# Mutating a helical minibinder against a GyrI-like protein

The surface covered by the binder ran across helices of a GyrI-like domain-containing protein from Lactobacillales, over a strand and out onto neighboring loops. It combined hydrophobic side chains with an acidic residue and exposed backbone groups. The binder was a 63-residue minibinder with three helices.

Target sequence: MNYQLETKPRFKVIGYSERFQTTNNQENFGEISRMWEMLKPNQMTTLFSYSDSAIGGLLGVSDENEHENFNYLIGTISQIEEIENLTVIDFPEAEWLLFSCEGSIPNAMMHLKGKVLKEYLPTSIFEQLKLPRIEVYPQGDMTSDVYHSELWVPVKKRD

Starting binder sequence: SPREILQAFVNGEISREEFERLVEELAERESEFSDEEKRVLEIMQQLLQFAEYQEQLRSRRRR

This is the structural model for those sequences.
Amino acid sequence: MNYQLETKPRFKVIGYSERFQTTNNQENFGEISRMWEMLKPNQMTTLFSYSDSAIGGLLGVSDENEHENFNYLIGTISQIEEIENLTVIDFPEAEWLLFSCEGSIPNAMMHLKGKVLKEYLPTSIFEQLKLPRIEVYPQGDMTSDVYHSELWVPVKKRD
Amino acid sequence: SPREILQAFVNGEISREEFERLVEELAERESEFSDEEKRVLEIMQQLLQFAEYQEQLRSRRRR
């Protein structure tokens, strides 16, 4: 499994968050895709206006709960402390595994998340921290078979 | 102006196709813009690209 390990300083993500129920202990990509589909132009303009990110795109932030549900946020990196009608997630300085995939969304990311979360991490020297995972969608043609996207997983080495 | 065009699109006053055409025209003249106008143009380009993805999602759901 190819990855990069990177220490990231503290950062914040702002965005629109929704709560979903897991199906068969998995995120429901159909519901997540509908969330992306329904995001309005004024909402996206707001995110881009406050963005501090050089990626030129958006983030999907997955926060699994202990009770068979998860929160998903569509957002951007920003230094805004507080903003009306948006959720702010504060990420501490941590080590991250950065995984890349190539292909059209959502299928490429769905496949990457499956391989990383169900096959690689459980047998790796790494353990995911109790922090959300981040899907990174840079500016580009997300319908392209050669579209580049990333999955960032905050980790520590197992004892 | 870039900001006026962006607001018109956000308000639904112009179609995605007209917005795309105007953004292309503005991009050809980017060197004439202030830093703030260049930032607005960047936002317009990001918005347009994502709107294209959303249309794909709507198309798949309707089939």
């Amino acid at each position: 499994m190819n990855y990069q390990l990177e220490t990231k300083p503290r950062f914040k993500v702002i965005g629109y968050s929704e709560r979903f129920q897991t199906t068969n202990n998995q995120e429901n990509f159909g519901e997540i895709s509908r969330m992306w589909e329904m995001l309005k132009p004024n909402q996206m303009t707001t995110l881009f206006s406050y963005s501090d990110s050089a990626i030129g795109g958006l983030l999907g932030v997955s926060d699994e709960n202990e009770h068979e549900n998860f929160n998903y946020l569509i957002g951007t990196i920003s230094q805004i402390e507080e903003i009306e009608n948006l959720t702010v997630i504060d990420f501490p300085e941590a080590e991250w595994l950065l995984f890349s995939c190539e292909g059209s969304i959502p299928n490429a990311m769905m496949h990457l998340k499956g391989k990383v979360l169900k096959e690689y991490l459980p047998t790796s020297i790494f353990e995911q921290l109790k922090l959300p995972r981040i899907e990174v969608y840079p500016q580009g043609d997300m319908t392209s078979d050669v579209y580049h996207s990333e999955l960032w997983v905050p980790v520590k080495k197992r004892d | 102006s870039p900001r006026e065009i962006l607001q018109a699109f956000v308000n639904g006053e112009i179609s995605r196709e007209e917005f795309e055409r105007l953004v292309e025209e503005l991009a050809e003249r980017e060197s004439e813009f202030s830093d703030e106008e260049k930032r607005v143009l960047e936002i317009m380009q990001q918005l347009l690209q994502f709107a294209e993805y959303q249309e794909q999602l709507r198309s798949r759901r309707r089939r």

All structures and outcomes below came from computational prediction rather than measurement, so real binding may differ.

At the start, the binder's third helix made most of the contacts. Its Ile43, Gln46, Leu47 and Phe50 covered a largely hydrophobic patch around target Met44 and Phe48, while Gln49, Tyr53 and Gln56 faced the target's loops. Its Gln54, Leu57, Arg58 and Arg61 gathered around target Glu37. From the first helix, Phe9 and Val10 rested on target Pro41. Each design was made from the current lead, meaning the best design so far, and judged against it.

## The loop edge, the hydrophobic center and the helix end

The first design combined p.Leu6Val, p.Gln49Arg and p.Gln56Gly and was predicted to be deleterious. Binder Gln49 had packed against target Gln139 and Gly140 and hydrogen-bonded to the Gly140 backbone, whereas arginine kept only the Gly140 packing. Glycine at 56, a poor helix former, gave up the contact with target Thr143. Valine at 6 grazed target Thr45, as leucine had. Either loss at the loop could have contributed.

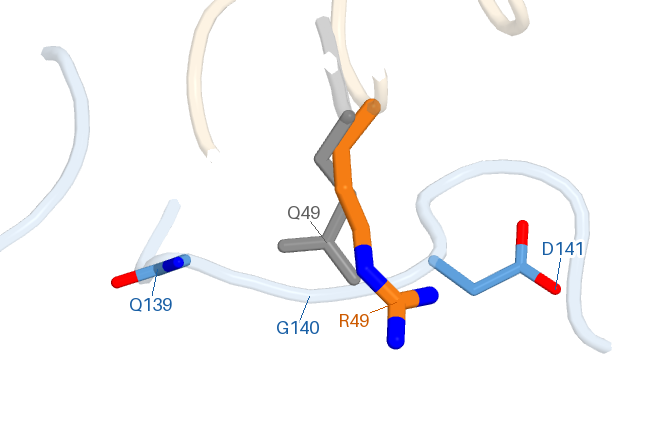
The p.Gln49Arg site beside target Gln139, Gly140 and Asp141, with the old side chain in gray, the new one in orange and target residues in blue. Each close-up shows one of several predicted models, with close polar atoms joined by dashes; the description keeps to bonds found in a majority of the models.

Next came p.Phe50Ser, which was predicted to be strongly deleterious. The binder's phenylalanine had reached target Trp36, Met44, Leu58 and Met142, but serine touched only Met44. A small polar group was probably a poor partner for these greasy side chains. Binder Val10 also lost its packing on target Pro41.

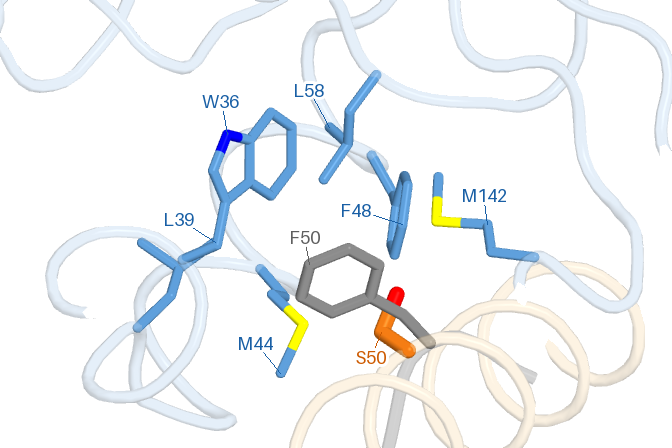
The p.Phe50Ser site among target Trp36, Met44, Phe48, Leu58 and Met142.

The prediction for p.Arg61Ala was neutral. Alanine removed a salt bridge to target Glu37 and made no stable contact in its place. An ion pair near the end of a helix competes with water, which may explain why this one was dispensable. The starting design remained the current lead.

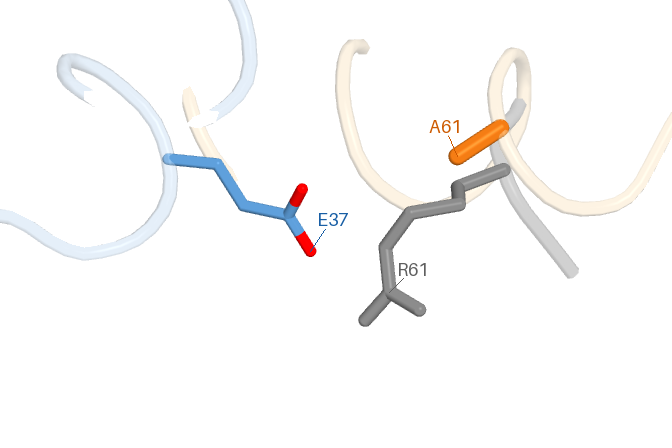
The p.Arg61Ala site next to target Glu37.

The mutation p.Phe50Val was predicted to be beneficial, and this design became the current lead. Valine gave up the ring's contacts with target Trp36, Leu58 and Met142, kept Met44 and added Phe48. Binder Tyr53 now packed on target Trp36, although Leu47 lost target Pro41. Taken with the serine result, this suggested that position 50 needed hydrophobic character more than bulk. A compact side chain may have let the helix settle more comfortably.

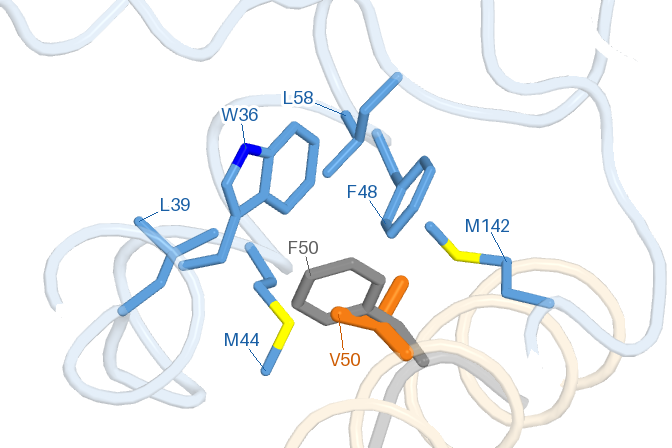
The p.Phe50Val site among target Trp36, Met44, Phe48, Leu58 and Met142.

## The second helix and the polar rim

In the binder's second helix, p.Arg16Thr was predicted to be neutral. Neither arginine nor threonine held a contact with the target. Small shifts elsewhere, including the easing of a like-charge approach between binder Glu52 and target Asp141, brought no net gain, and the mutation was not kept.

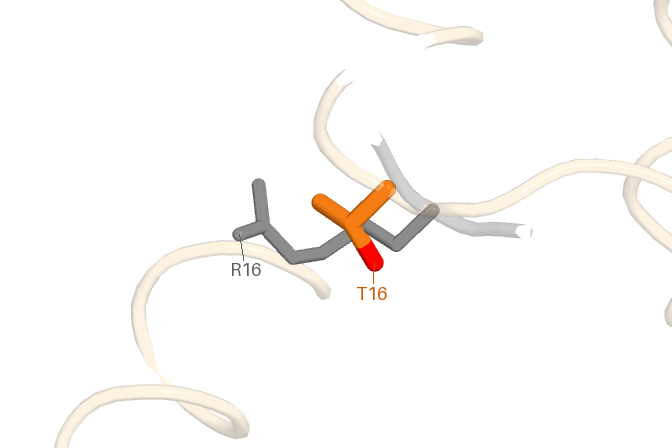
The p.Arg16Thr site, with no target residue near enough to be drawn.

Together, p.Gln49Ser, p.Gln54Asn and p.Gln56Glu were predicted to be deleterious. Asparagine at 54 preserved the hydrogen bonds to the backbone of target Trp36, Glu37 and Leu39. Serine at 49 still packed on the loop but lost the bond to target Gly140. Glutamate at 56 stayed against target Thr143 but lost the bond to the Ile105 backbone that glutamine made in the current lead. Serine is short and glutamate lacks a side-chain hydrogen-bond donor, so these losses offered a plausible explanation.

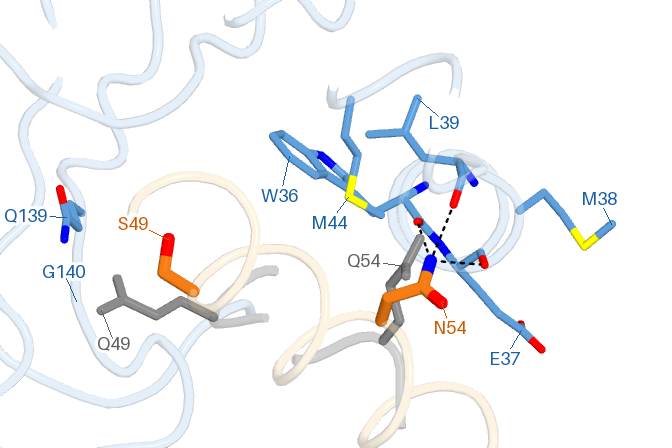
The p.Gln54Asn and p.Gln49Ser sites with target Trp36, Glu37, Leu39, Gln139 and Gly140.

A neutral prediction followed for p.Gln45Glu. Both side chains only brushed target Gln139, so the added negative charge apparently had little to interact with. The current lead was unchanged.

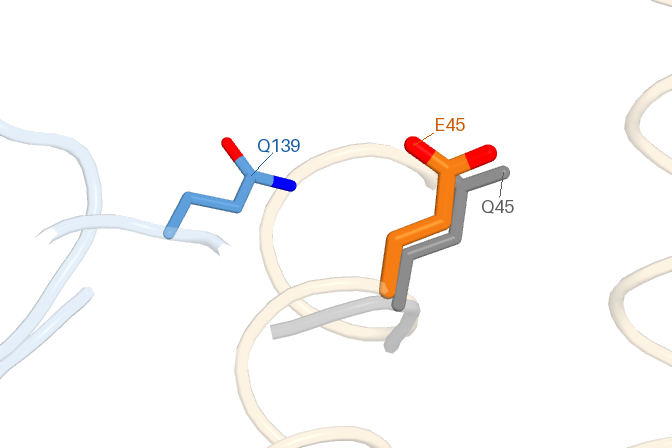
The p.Gln45Glu site near target Gln139.

## Around target Phe48, Pro41 and Glu37

The design carrying p.Leu6Val, p.Ile43Thr and p.Glu52Asp was predicted to be deleterious. Binder Ile43 had packed on target Phe48 and Ser49, and the smaller, more polar threonine kept only Phe48. Binder Leu47 and Val50 also lost contact with that ring. Aspartate at 52 no longer sat close to target Asp141 and just grazed Thr143, while position 6 stayed marginal. Thinner hydrophobic cover over target Phe48 may have been the cost, though no mutation here was tested alone.

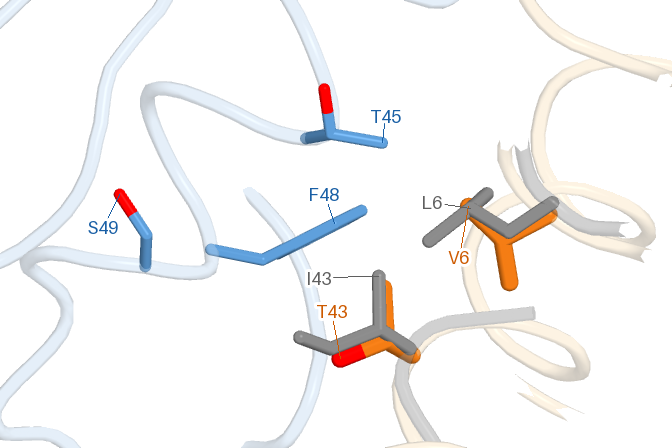
The p.Ile43Thr and p.Leu6Val sites with target Thr45, Phe48 and Ser49.

On its own, p.Leu47Phe was predicted to be strongly deleterious. Leucine had packed on target Met44 and Phe48, whereas phenylalanine contacted Met44 and Pro41. At the same time, binder Phe9 lost its contact with target Pro41. The rigid ring probably demanded more room than the site offered and displaced its neighbor.

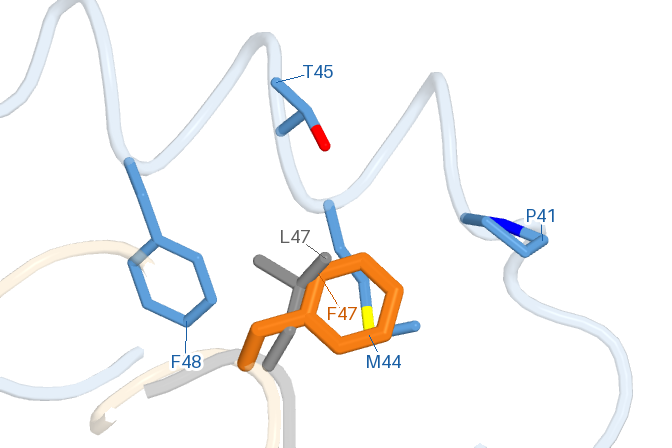
The p.Leu47Phe site facing target Pro41, Met44, Thr45 and Phe48.

The combination of p.Arg16Thr, p.Ala51Val and p.Leu57Arg was predicted to be beneficial, and all three were carried forward in the current lead. Binder Leu57 had packed on target Ser33, Trp36 and Glu37. Arginine left Trp36 but hydrogen-bonded to Ser33, formed a salt bridge with Glu37 and packed on Glu37 and Pro106, a good chemical match for this polar, acidic edge. Valine at 51 lightly touched target Met44, where alanine had made no stable contact. Binder Tyr53 gained a bond to the target Ile105 backbone, while Leu47 traded target Phe48 for Pro41 and Val50 lost Phe48.

Thr16 again made no contact and had been neutral alone. The gain therefore more likely came from position 57, position 51 or both, which no design separated.

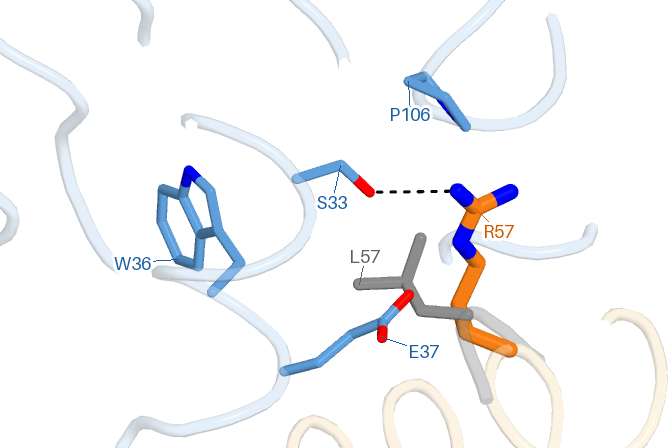
The p.Leu57Arg site with target Ser33, Trp36, Glu37 and Pro106.

## Along the third helix

Combining p.Ile43Leu, p.Gln45Thr and p.Gln49Tyr was predicted to be neutral. Leucine at 43 kept target Phe48 and Ser49 and added Thr45, and position 45 still only skimmed target Gln139. Tyrosine at 49 lost the bond to target Gly140 but spread its packing to Asp141. Elsewhere, binder Arg39 and Gln56 lost hydrogen bonds to the target Phe48 backbone and Thr143, respectively. Broader packing may have offset the missing bonds, and the current lead stayed in place.

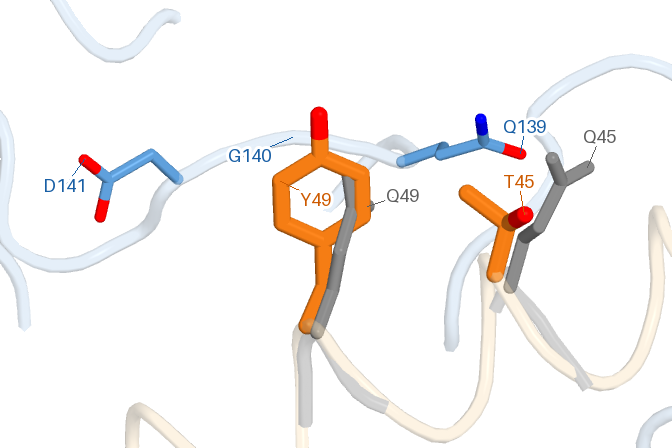
The p.Gln49Tyr and p.Gln45Thr sites beside target Gln139, Gly140 and Asp141.

For p.Ile43Ala, p.Val50Ile and p.Gln56Asp together, the predicted effect was deleterious. Alanine at 43 lost target Ser49 and hardly reached Phe48. Aspartate at 56 still packed on target Thr143 but no longer hydrogen-bonded to it, and binder Arg39 and Arg57 lost their bonds to target Phe48 and Ser33. Isoleucine at 50 kept target Met44 and added Leu58, so the outcome could not be read as a verdict on isoleucine itself.

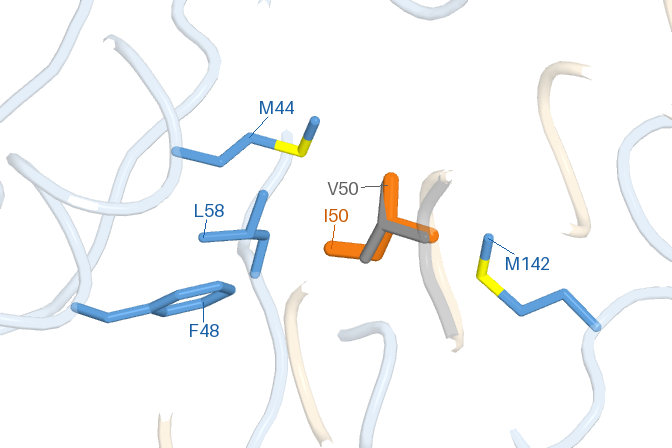
The p.Val50Ile site with target Met44, Phe48, Leu58 and Met142.

The single mutation p.Leu47Tyr was predicted to be strongly deleterious. Leucine had been resting on target Pro41 and Met44, but the tyrosine design could not be placed on the target with confidence, so its contacts were unknown. The outcome agreed with the phenylalanine result and suggested that aromatic rings fitted poorly here.

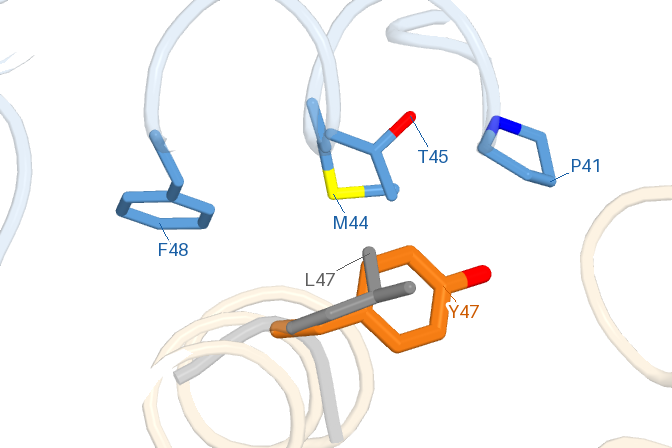
The p.Leu47Tyr site, in an uncertain pose, with target Pro41, Met44, Thr45 and Phe48.

A design with p.Glu25Ala, p.Gln56Val and p.Arg62Pro was predicted to be neutral and was set aside. Binder positions 25 and 62 had no lasting target contact before or after. Valine at 56 lost the hydrogen bond to target Thr143 but kept the packing. That bond thus appeared dispensable, at least with a hydrophobic replacement.

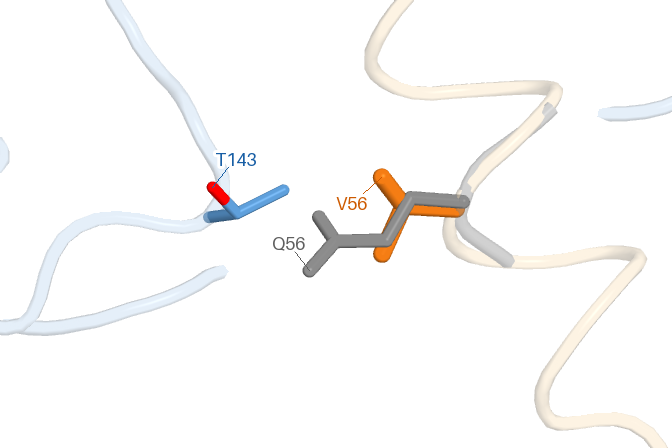
The p.Gln56Val site next to target Thr143.

## The first helix and the edge at target Ser49

Near the binder's N-terminus, p.Arg3Leu was predicted to be neutral and was not retained. Neither residue engaged the target. The distant bond between binder Arg57 and target Ser33 disappeared without an evident penalty, which argued against giving that bond much weight.

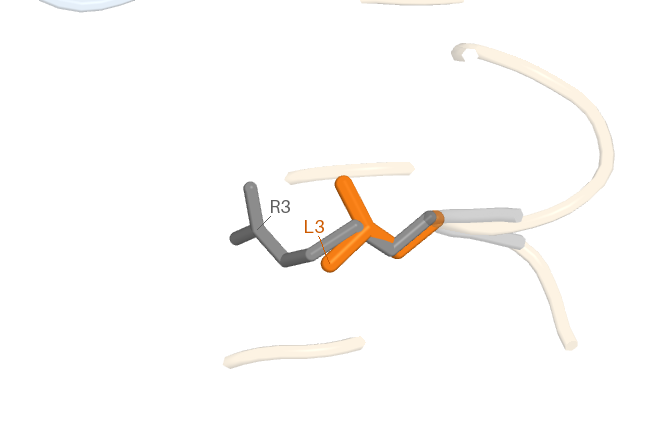
The p.Arg3Leu site, with no target residue close enough to show.

The mutation p.Phe9Leu was predicted to be deleterious. Leucine still packed on target Pro41, so the local contacts did not explain the result. Farther away, binder Tyr53 lost its bond to the target Ile105 backbone and its packing on Thr143, while Gln54 gained packing on target Glu37. Aromatic rings stack well against proline, and this one may also have helped set the angle of the binder.

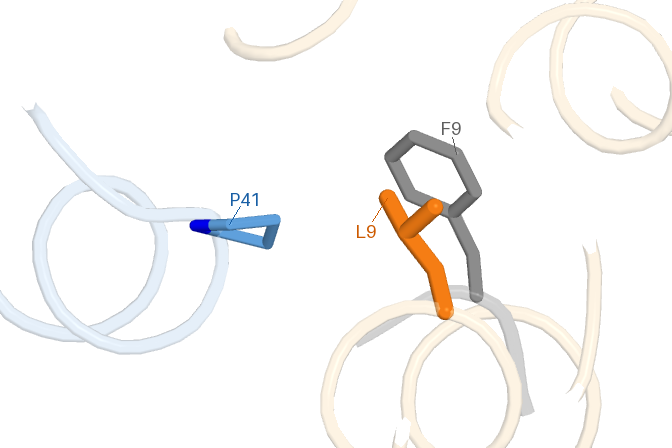
The p.Phe9Leu site against target Pro41.

Introducing p.Phe9Ala, p.Arg39Tyr and p.Arg61Leu was predicted to be deleterious. Alanine at 9 lost target Pro41 altogether. Tyrosine at 39 hydrogen-bonded to the backbone of target Ser49 instead of Phe48, and leucine at 61 reduced the salt bridge with target Glu37 to a glancing touch. New packing of binder Ile43 and Leu47 on target Thr45 did not compensate. Given the earlier single mutations at 9 and 61, losing the ring was a likelier cause than losing the salt bridge, although Tyr39 could also have contributed.

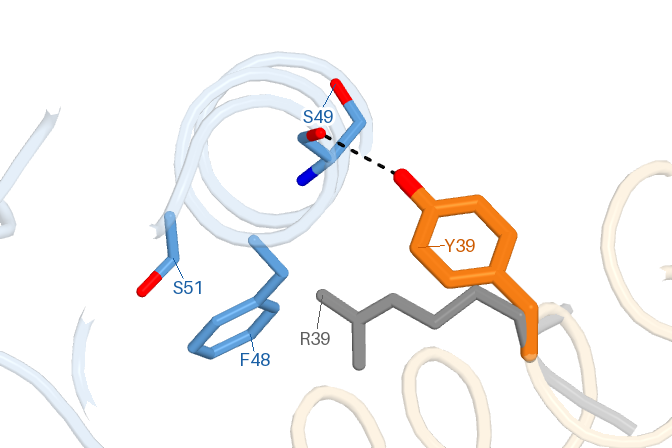
The p.Arg39Tyr site with target Phe48, Ser49 and Ser51.

## The interface as a whole

The best design overall carried p.Arg16Thr, p.Phe50Val, p.Ala51Val and p.Leu57Arg. Together these were predicted to be strongly beneficial relative to the start, and the interface was modelled with confidence.

Final binder sequence: SPREILQAFVNGEISTEEFERLVEELAERESEFSDEEKRVLEIMQQLLQVVEYQEQRRSRRRR

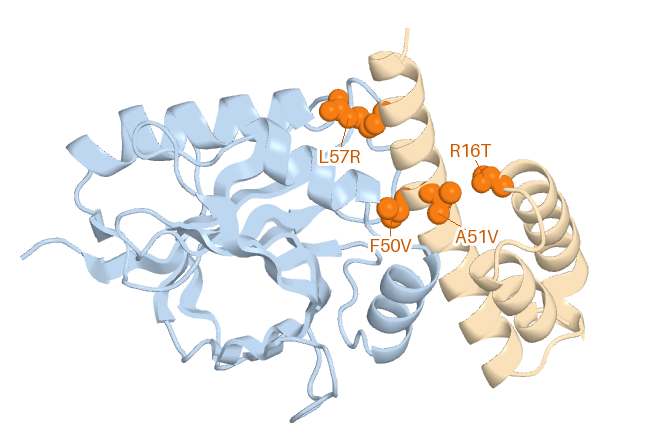
The final complex, with the target in pale blue, the binder in pale orange and the side chains that differ from the start as orange spheres.

Over target Pro41, Met44 and Phe48, the predictions favored hydrophobic side chains of the right size. These were valine at binder position 50, leucine at 47 and phenylalanine at 9, with isoleucine or perhaps leucine at 43.

Around that center, the favored design used polar groups. Binder Arg39, Gln46, Gln49, Tyr53, Gln54 and Arg58 hydrogen-bonded to the target backbone, though none was tested alone. Arg57, introduced together with Val51, supplied a positive charge beside target Glu37. Binder positions 3, 16, 25, 45, 61 and 62 tolerated the substitutions tried.

The predictions most clearly disfavored aromatic rings at binder position 47 and serine at 50, followed by loss of the ring at 9. On the weaker evidence of combined mutations, they also argued against shrinking position 43 and against glycine or acidic residues at 56.